Student: This site on an archease domain-containing protein from Thermotogaceae mixes acidic side chains with exposed aromatic rings. How does a binder cover the rings while satisfying the charges beside them?

The target sequence is: MYRELDHTADVRYEIVCDSLKCIFSDLIEIFKDHYSPVFLDECTVVEYDINKSIEDLVFDVVNDWIYMIDAKKLFPKECEVQQKLLVRFCKVQKIHGTEFKALTYHGLQIVEEKNILKLKVVFDT

The starting minibinder, 83 residues long, is: SRILRIIIDSLREVGREESARTGDPEAERVADEAIRLVEENAGSESDSALFQYAYQLLREQLPDDTDLADAFREDFREELRSQ

Computed backbone of the complex, before any changes:
Amino acid sequence: MYRELDHTADVRYEIVCDSLKCIFSDLIEIFKDHYSPVFLDECTVVEYDINKSIEDLVFDVVNDWIYMIDAKKLFPKECEVQQKLLVRFCKVQKIHGTEFKALTYHGLQIVEEKNILKLKVVFDT
Amino acid sequence: SRILRIIIDSLREVGREESARTGDPEAERVADEAIRLVEENAGSESDSALFQYAYQLLREQLPDDTDLADAFREDFREELRSQ
Repeated sequence: MYRELDHTADVRYEIVCDSLKCIFSDLIEIFKDHYSPVFLDECTVVEYDINKSIEDLVFDVVNDWIYMIDAKKLFPKECEVQQKLLVRFCKVQKIHGTEFKALTYHGLQIVEEKNILKLKVVFDT
Repeated sequence: SRILRIIIDSLREVGREESARTGDPEAERVADEAIRLVEENAGSESDSALFQYAYQLLREQLPDDTDLADAFREDFREELRSQ
């Protein structure tokens, strides 16, 4: 008797937005929906340099969010875009859902048409 | 796999370059530790997860030296695009 082991499943999203704030706000909601965090009142703000392509920015920022959650138990709650991307992280008491292991780089695609950004993301779970 | 080779090559390259730049072998040592982590988990984790684990190890080892983790990430993206 033998069995094939399950491969890690991926989860895919399309984000349709007209701004960086909209993109990162939707990514925060994707994280909240997947992880189902219970927030504490202790929060801090992290700044990200936005002088790069949107693909590189999303890759860098999302990888950092996974790190912040895993290593520091700090979860992205809201964001603002000014000269930098500002993300308000809050401590989490617990996570009821599941976590992302990584953002898949080869699944990351952006198309800009007129003033609309369509972003596809694939997470490894 | 091809992506696994890129991860390992990128780690080795950025570690060697940073240690050469600073004259301090610590960056190369940390990158070698990340390579070992990646190699130990290659049979049981996806390439994307292996990249993330390596990135996190670099970021965690020297929090004030995010340049190594950033350099790894940039080199990895460049190598993937050159295909």

Tutor: It approaches mainly through its third and fourth helices. All structures and binding effects here are computed and would need checking by experiment. Replacements are always in the binder, and each trial is compared with the baseline, the best design so far.

Student: What happens with R59L/F76R? Arg59 in helix 3 pairs with target Asp64 and lies against target Tyr67; Phe76 in helix 4 meets target Phe59.

Tutor: Predicted affinity is much lower, and no reliable pose emerges. Losing a salt bridge while placing charge against a hydrophobic ring is a plausible cause.

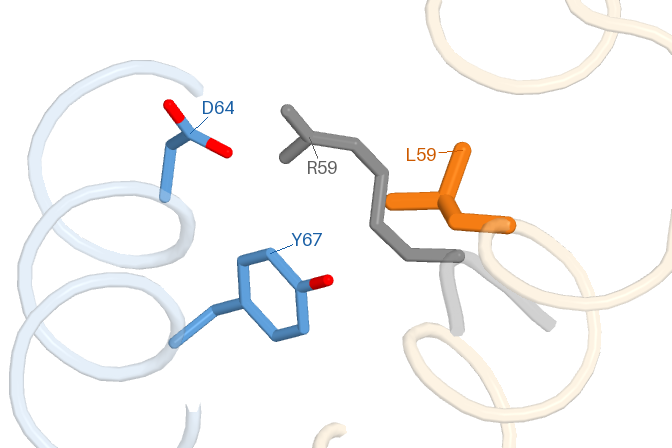
R59L overlaid on the baseline pose near target Asp64 and Tyr67, with the old side chain gray, the new one orange and target residues blue. Dashes in these pictures mark polar contacts in a single prediction; only those that persist from model to model count as bonds in the text.

Student: And Y53E/R81T? Tyr53 grazes target Lys101, while Arg81 forms a salt bridge with target Asp56 and a hydrogen bond with target Tyr105.

Tutor: This variant is predicted to bind far more weakly. Its placement is uncertain, but threonine is neutral and probably too short to reach arginine's partners.

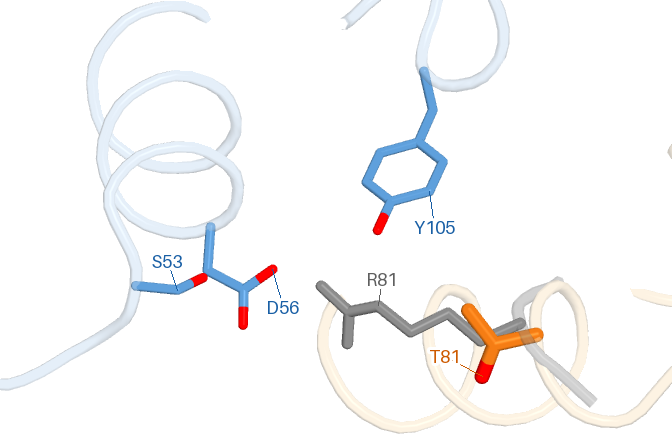
R81T overlaid on the baseline pose beside target Asp56 and Tyr105.

Student: A49M/Q52F changes helix 3. Ala49 touches target Lys101; Gln52 sits among target Asn63, Ile66 and Ala102, hydrogen-bonding to that asparagine's backbone.

Tutor: The pair is expected to reduce affinity sharply, and the model cannot place the binder confidently. Phenylalanine cannot keep the hydrogen bond, and both larger side chains may crowd the interface.

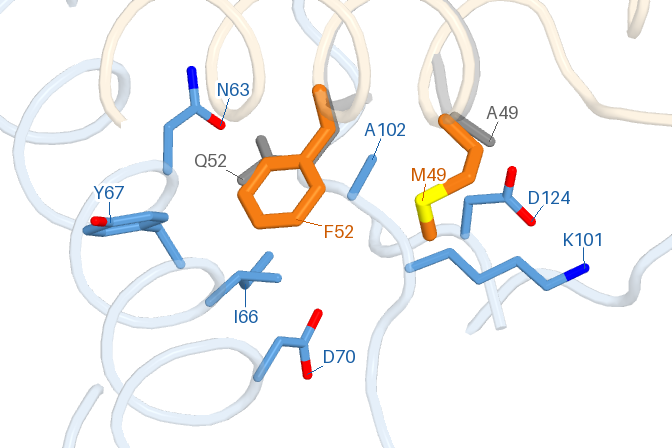
A49M/Q52F overlaid on the baseline pose near target Asn63, Ile66 and Lys101.

Student: What about Y55F/L57S? Tyr55 hydrogen-bonds to target Asp64, and Leu57, also in helix 3, has no steady partner on the target.

Tutor: It underperforms in silico. Neither new residue holds a target contact, binder Phe76 and Arg77 lose touch with target Phe59, and binder Glu74 approaches the like-charged target Asp60. Serine might loosen the binder's own packing, though the replacements aren't separated.

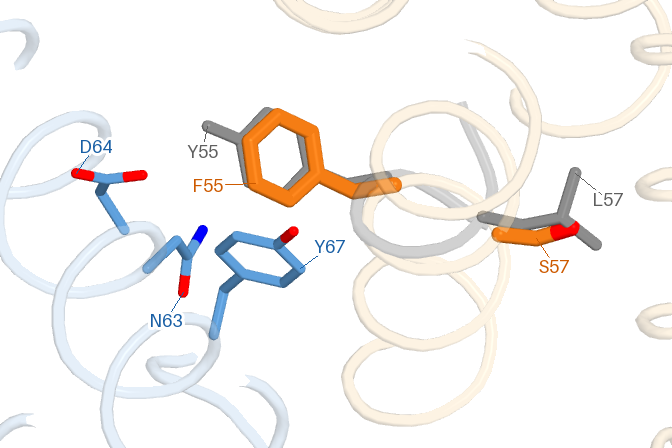
Y55F/L57S with target Asn63, Asp64 and Tyr67.

Student: R77E/L80V alters helix 4. Arg77 forms salt bridges with target Asp56 and Asp60 and rests on target Phe59 and Tyr105; binder Leu80 touches that tyrosine too.

Tutor: By the model, this design is much less likely to bind. No dependable pose appears, but glutamate facing two aspartates suggests repulsion.

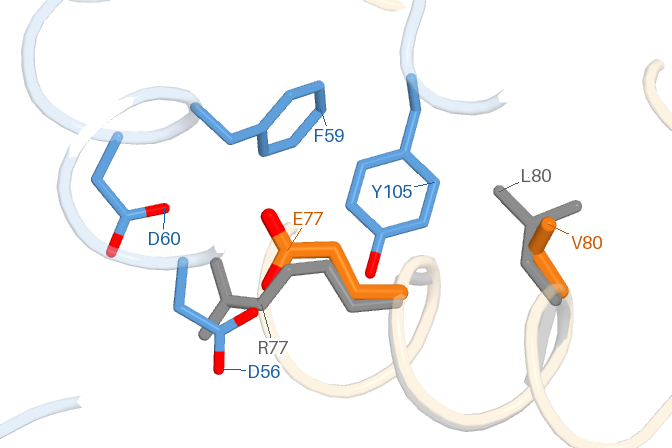
R77E/L80V overlaid on the baseline pose near target Asp56, Asp60 and Tyr105.

Student: How does E60W/L80W fare? Glu60 only brushes target Tyr67, and Leu80 leans on target Tyr105.

Tutor: Predicted affinity is far lower, with the docking left unresolved. The tryptophans may be too bulky, although either could be responsible.

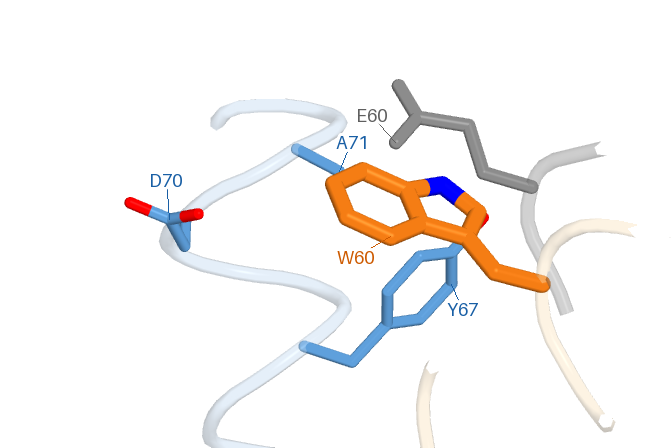
E60W beside target Tyr67, Asp70 and Ala71.

Student: And A49Y/R77N? Ala49 adjoins target Lys101, and Arg77 spans target Asp56 and Asp60.

Tutor: It underperforms badly in silico and yields no trustworthy complex. Asparagine lacks arginine's reach and charge, and tyrosine may not fit alanine's space.

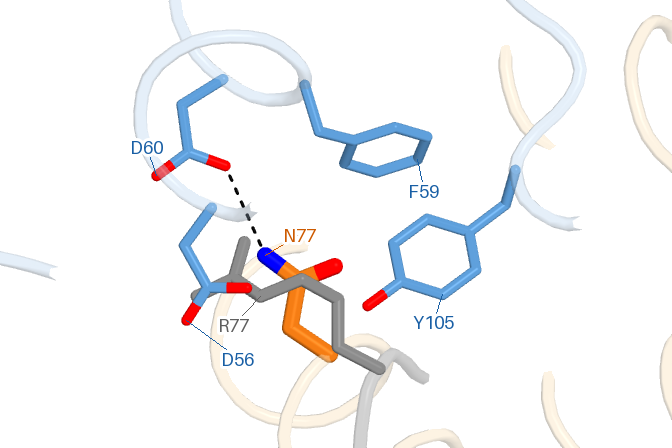
R77N with target Asp56, Phe59, Asp60 and Tyr105.

Student: Y55R/R59I moves an arginine one turn along helix 3. Both old residues engage target Asp64, and binder Arg59 also contacts target Tyr67.

Tutor: Binding is predicted to be much weaker. With no settled pose, nothing shows the new arginine taking over; the charge may need to come from a particular position.

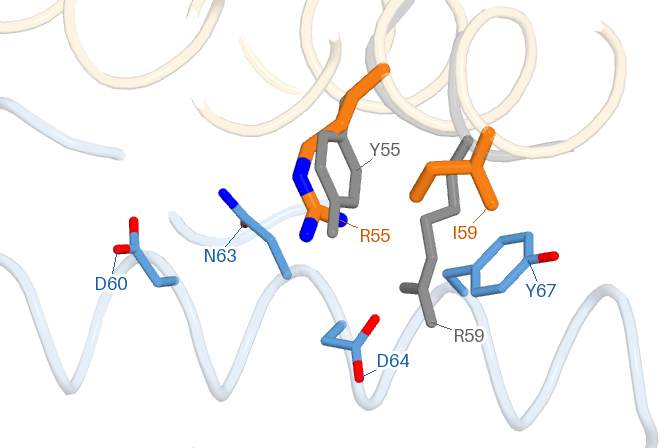
Y55R/R59I overlaid on the baseline pose near target Asp64 and Tyr67.

Student: What of S48F/F51W? Early in helix 3, Ser48 hydrogen-bonds to target Thr104, while Phe51 meets target Phe59.

Tutor: These replacements are expected to reduce affinity greatly, and the binding mode is unclear. Losing the hydroxyl and adding bulk may keep the helix from seating.

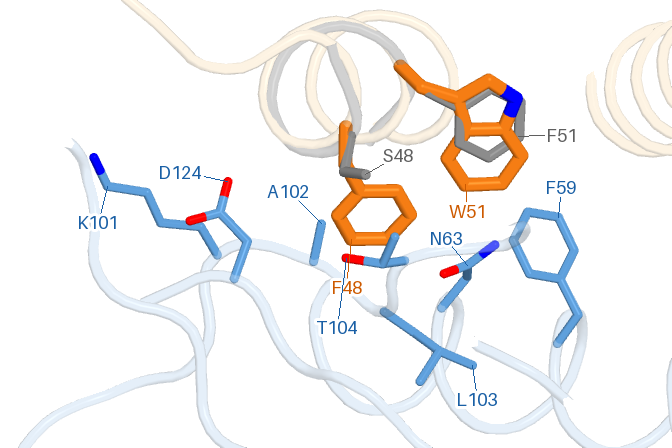
S48F/F51W overlaid on the baseline pose near target Phe59 and Thr104.

Student: The baseline is still the start, then. What does Y55F/L80V do, given Tyr55's bond to target Asp64 and Leu80's contact with target Tyr105?

Tutor: It is predicted to bind far more tightly and becomes the baseline. Phe55 lies against target Asn63, and Val80 retains target Tyr105. Binder Gln52, Gln56 and Glu60 gain hydrogen bonds to target Asn63, Asp70 and Tyr67, respectively. Slightly smaller side chains may let the helices settle better. Both replacements appear earlier in unfavorable pairs, so their companions evidently matter, and neither earns the credit alone.

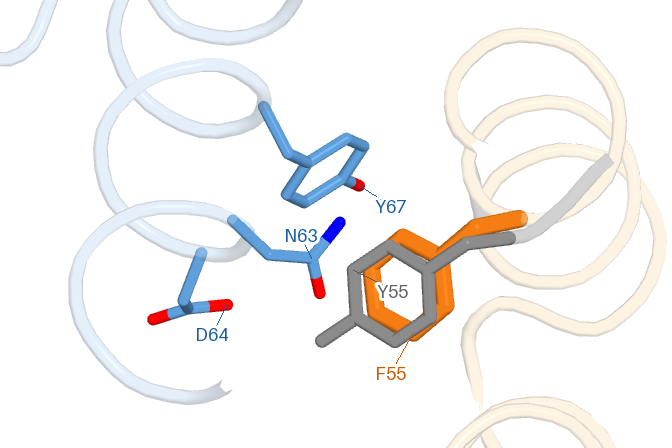
Y55F beside target Asn63, Asp64 and Tyr67.

Student: From there, what about R73N/R77V? Arg73 in helix 4 covers target Phe59, pairs with target Asp60, and hydrogen-bonds to that aspartate's backbone and target Asn63. Arg77 still bridges target Asp56 and Asp60.

Tutor: The model finds binding much less likely and offers no convincing arrangement. Short, neutral side chains presumably leave the acidic patch poorly compensated.

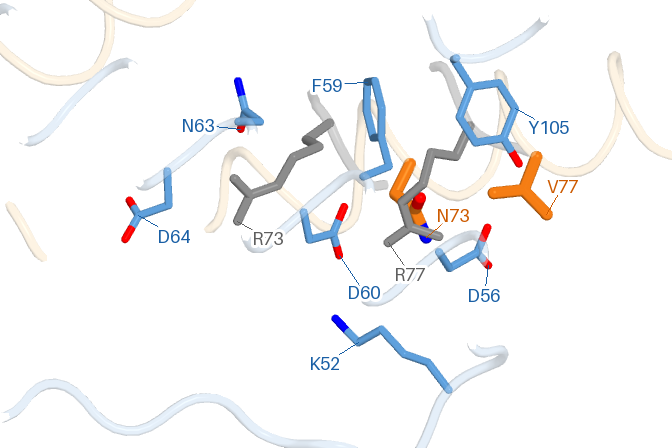
R73N/R77V overlaid on the baseline pose near target Asp56, Phe59 and Asp60.

Student: And R73H/F76L? Both old residues touch target Phe59, with Arg73 also holding target Asp60.

Tutor: Predicted affinity is much lower, and the geometry is uncertain. Histidine is shorter and mostly uncharged, and leucine has no ring, so both charge pairing and packing could suffer.

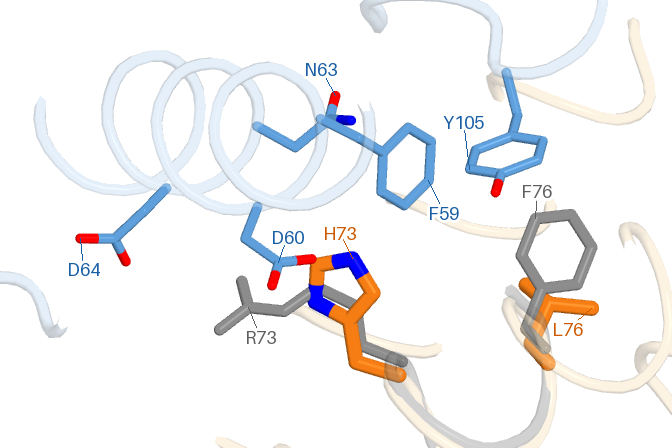
R73H/F76L with target Phe59, Asp60 and Asn63.

Student: F55Y/Q56R restores a hydroxyl and adds a charge. Phe55 contacts target Asn63; Gln56 touches target Tyr67 and hydrogen-bonds to target Asp70.

Tutor: It underperforms by a wide margin in silico. Yet Tyr55 bonds to target Asp64, and Arg56 makes a salt bridge with target Asp70. Meanwhile binder Glu60 loses target Tyr67, and binder Arg73 loses its bond to target Asn63. Those losses may contribute, but the contacts don't readily explain so large a drop.

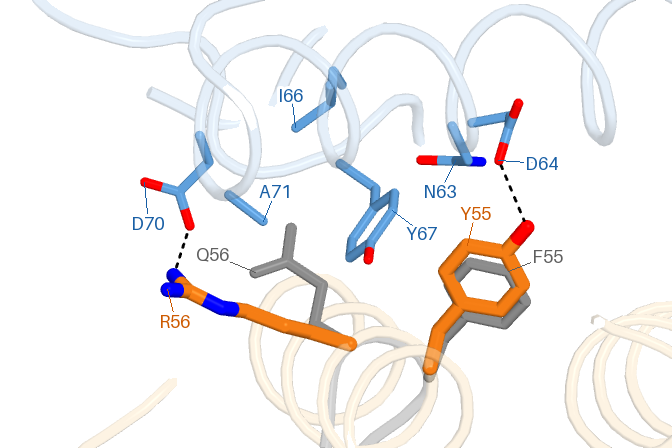
F55Y/Q56R with target Asp64, Tyr67 and Asp70.

Student: What about L37A/R73L? Leu37 in helix 2 makes no lasting target contact, whereas Arg73 engages target Phe59, Asp60 and Asn63.

Tutor: The pair is expected to reduce affinity substantially. Leu73 keeps target Phe59 but none of the polar interactions, and binder Gln52 and Phe55 lose contacts with target Asn63. Hydrophobic contact alone seems insufficient here, although Ala37 could also weaken the fold.

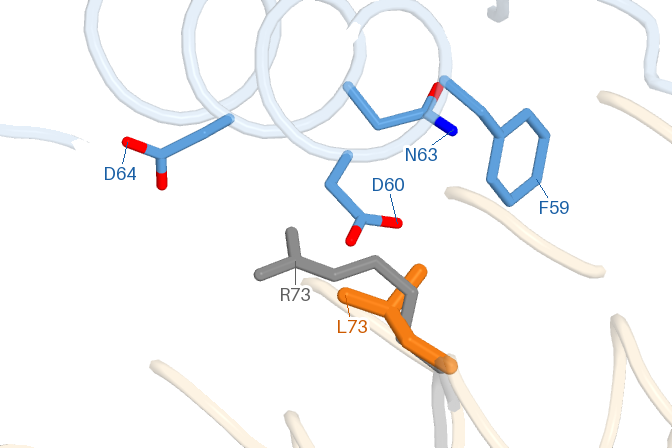
R73L beside target Phe59, Asp60 and Asn63.

Student: F55Y/R73K keeps the charge facing target Asp60 and changes two residues that touch target Asn63. What follows?

Tutor: It is predicted to bind much more weakly. Lys73 preserves the salt bridge but not arginine's hydrogen bonds or its contact with target Phe59, and Tyr55 finds no consistent partner. Arginine's broad, flat end may matter beyond its charge, though the tyrosine could share the blame.

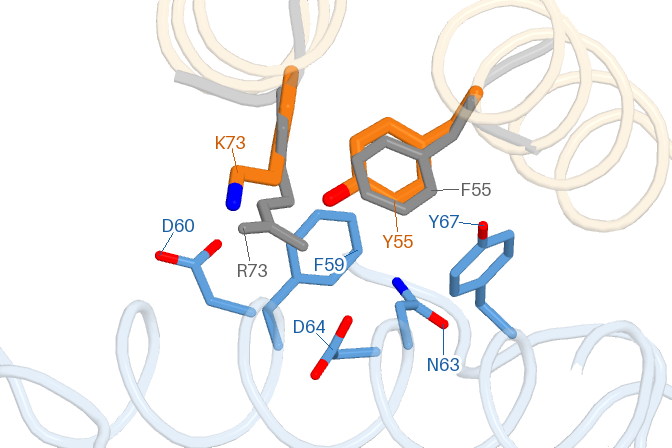
F55Y/R73K with target Phe59, Asp60, Asn63 and Asp64.

Student: And S48L/E60A? Ser48 hydrogen-bonds to target Thr104, and Glu60 both touches and bonds to target Tyr67.

Tutor: By the model, binding is far less likely, with no well-defined pose. Neither new side chain can hydrogen-bond, and leucine, like phenylalanine earlier, may overfill serine's space.

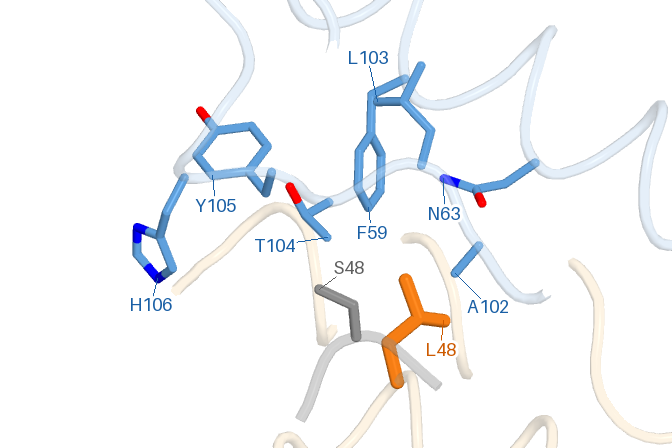
S48L near target Leu103, Thr104 and Tyr105.

Student: What about S46T/Q56N? Ser46, in the loop before helix 3, hydrogen-bonds to target Asp124; Gln56 contacts target Tyr67 and Asp70.

Tutor: Predicted affinity is higher, making this the baseline. Thr46 keeps the hydrogen bond and adds packing against target Asp124. Asn56 stays on target Tyr67 without bonding to target Asp70, and binder Glu60 now reaches target Ala71. A snugger fit may outweigh the lost bond, but neither replacement is isolated.

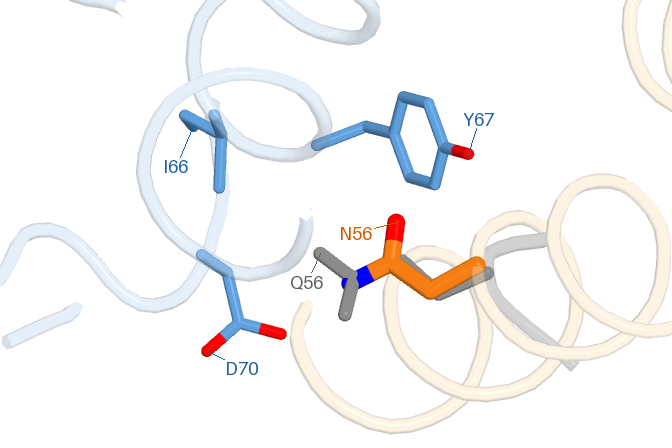
Q56N beside target Ile66, Tyr67 and Asp70.

Student: Which design comes out best overall?

Tutor: The one carrying S46T/Y55F/Q56N/L80V, which far outperforms the start in silico and has a confidently modelled interface.

Its sequence is: SRILRIIIDSLREVGREESARTGDPEAERVADEAIRLVEENAGSETDSALFQYAFNLLREQLPDDTDLADAFREDFREEVRSQ

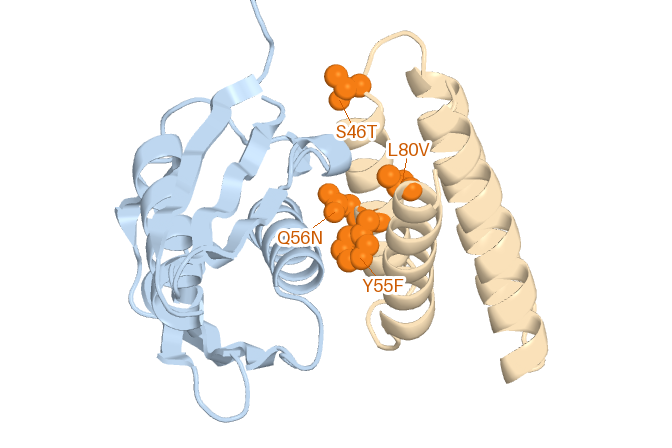
The whole final complex, target pale blue and binder pale orange, with side chains that differ from the start as orange spheres.

Student: So what does this target want from a binder?

Tutor: The predictions favor arginines that pair with its acids while also meeting its rings. Binder Arg73, Arg77 and Arg81 serve the patch formed by target Asp56, Phe59, Asp60 and Tyr105, while binder Arg59 spans target Asp64 and Tyr67. Binder Phe51 and Phe76 supply aromatic cover for target Phe59, and binder Gln52 hydrogen-bonds to target Asn63.

Around these, the model prefers modest side chains on the binder: a small hydroxyl-bearing residue at 46, serine and alanine at 48 and 49, and asparagine at 56, with phenylalanine at 55 accompanied by valine at 80. Because the replacements come in pairs, each individual preference is an inference. The predictions argue against removing the arginines, adding bulk at 48, 49, 52 or 80, or assuming that an extra salt bridge will enhance affinity.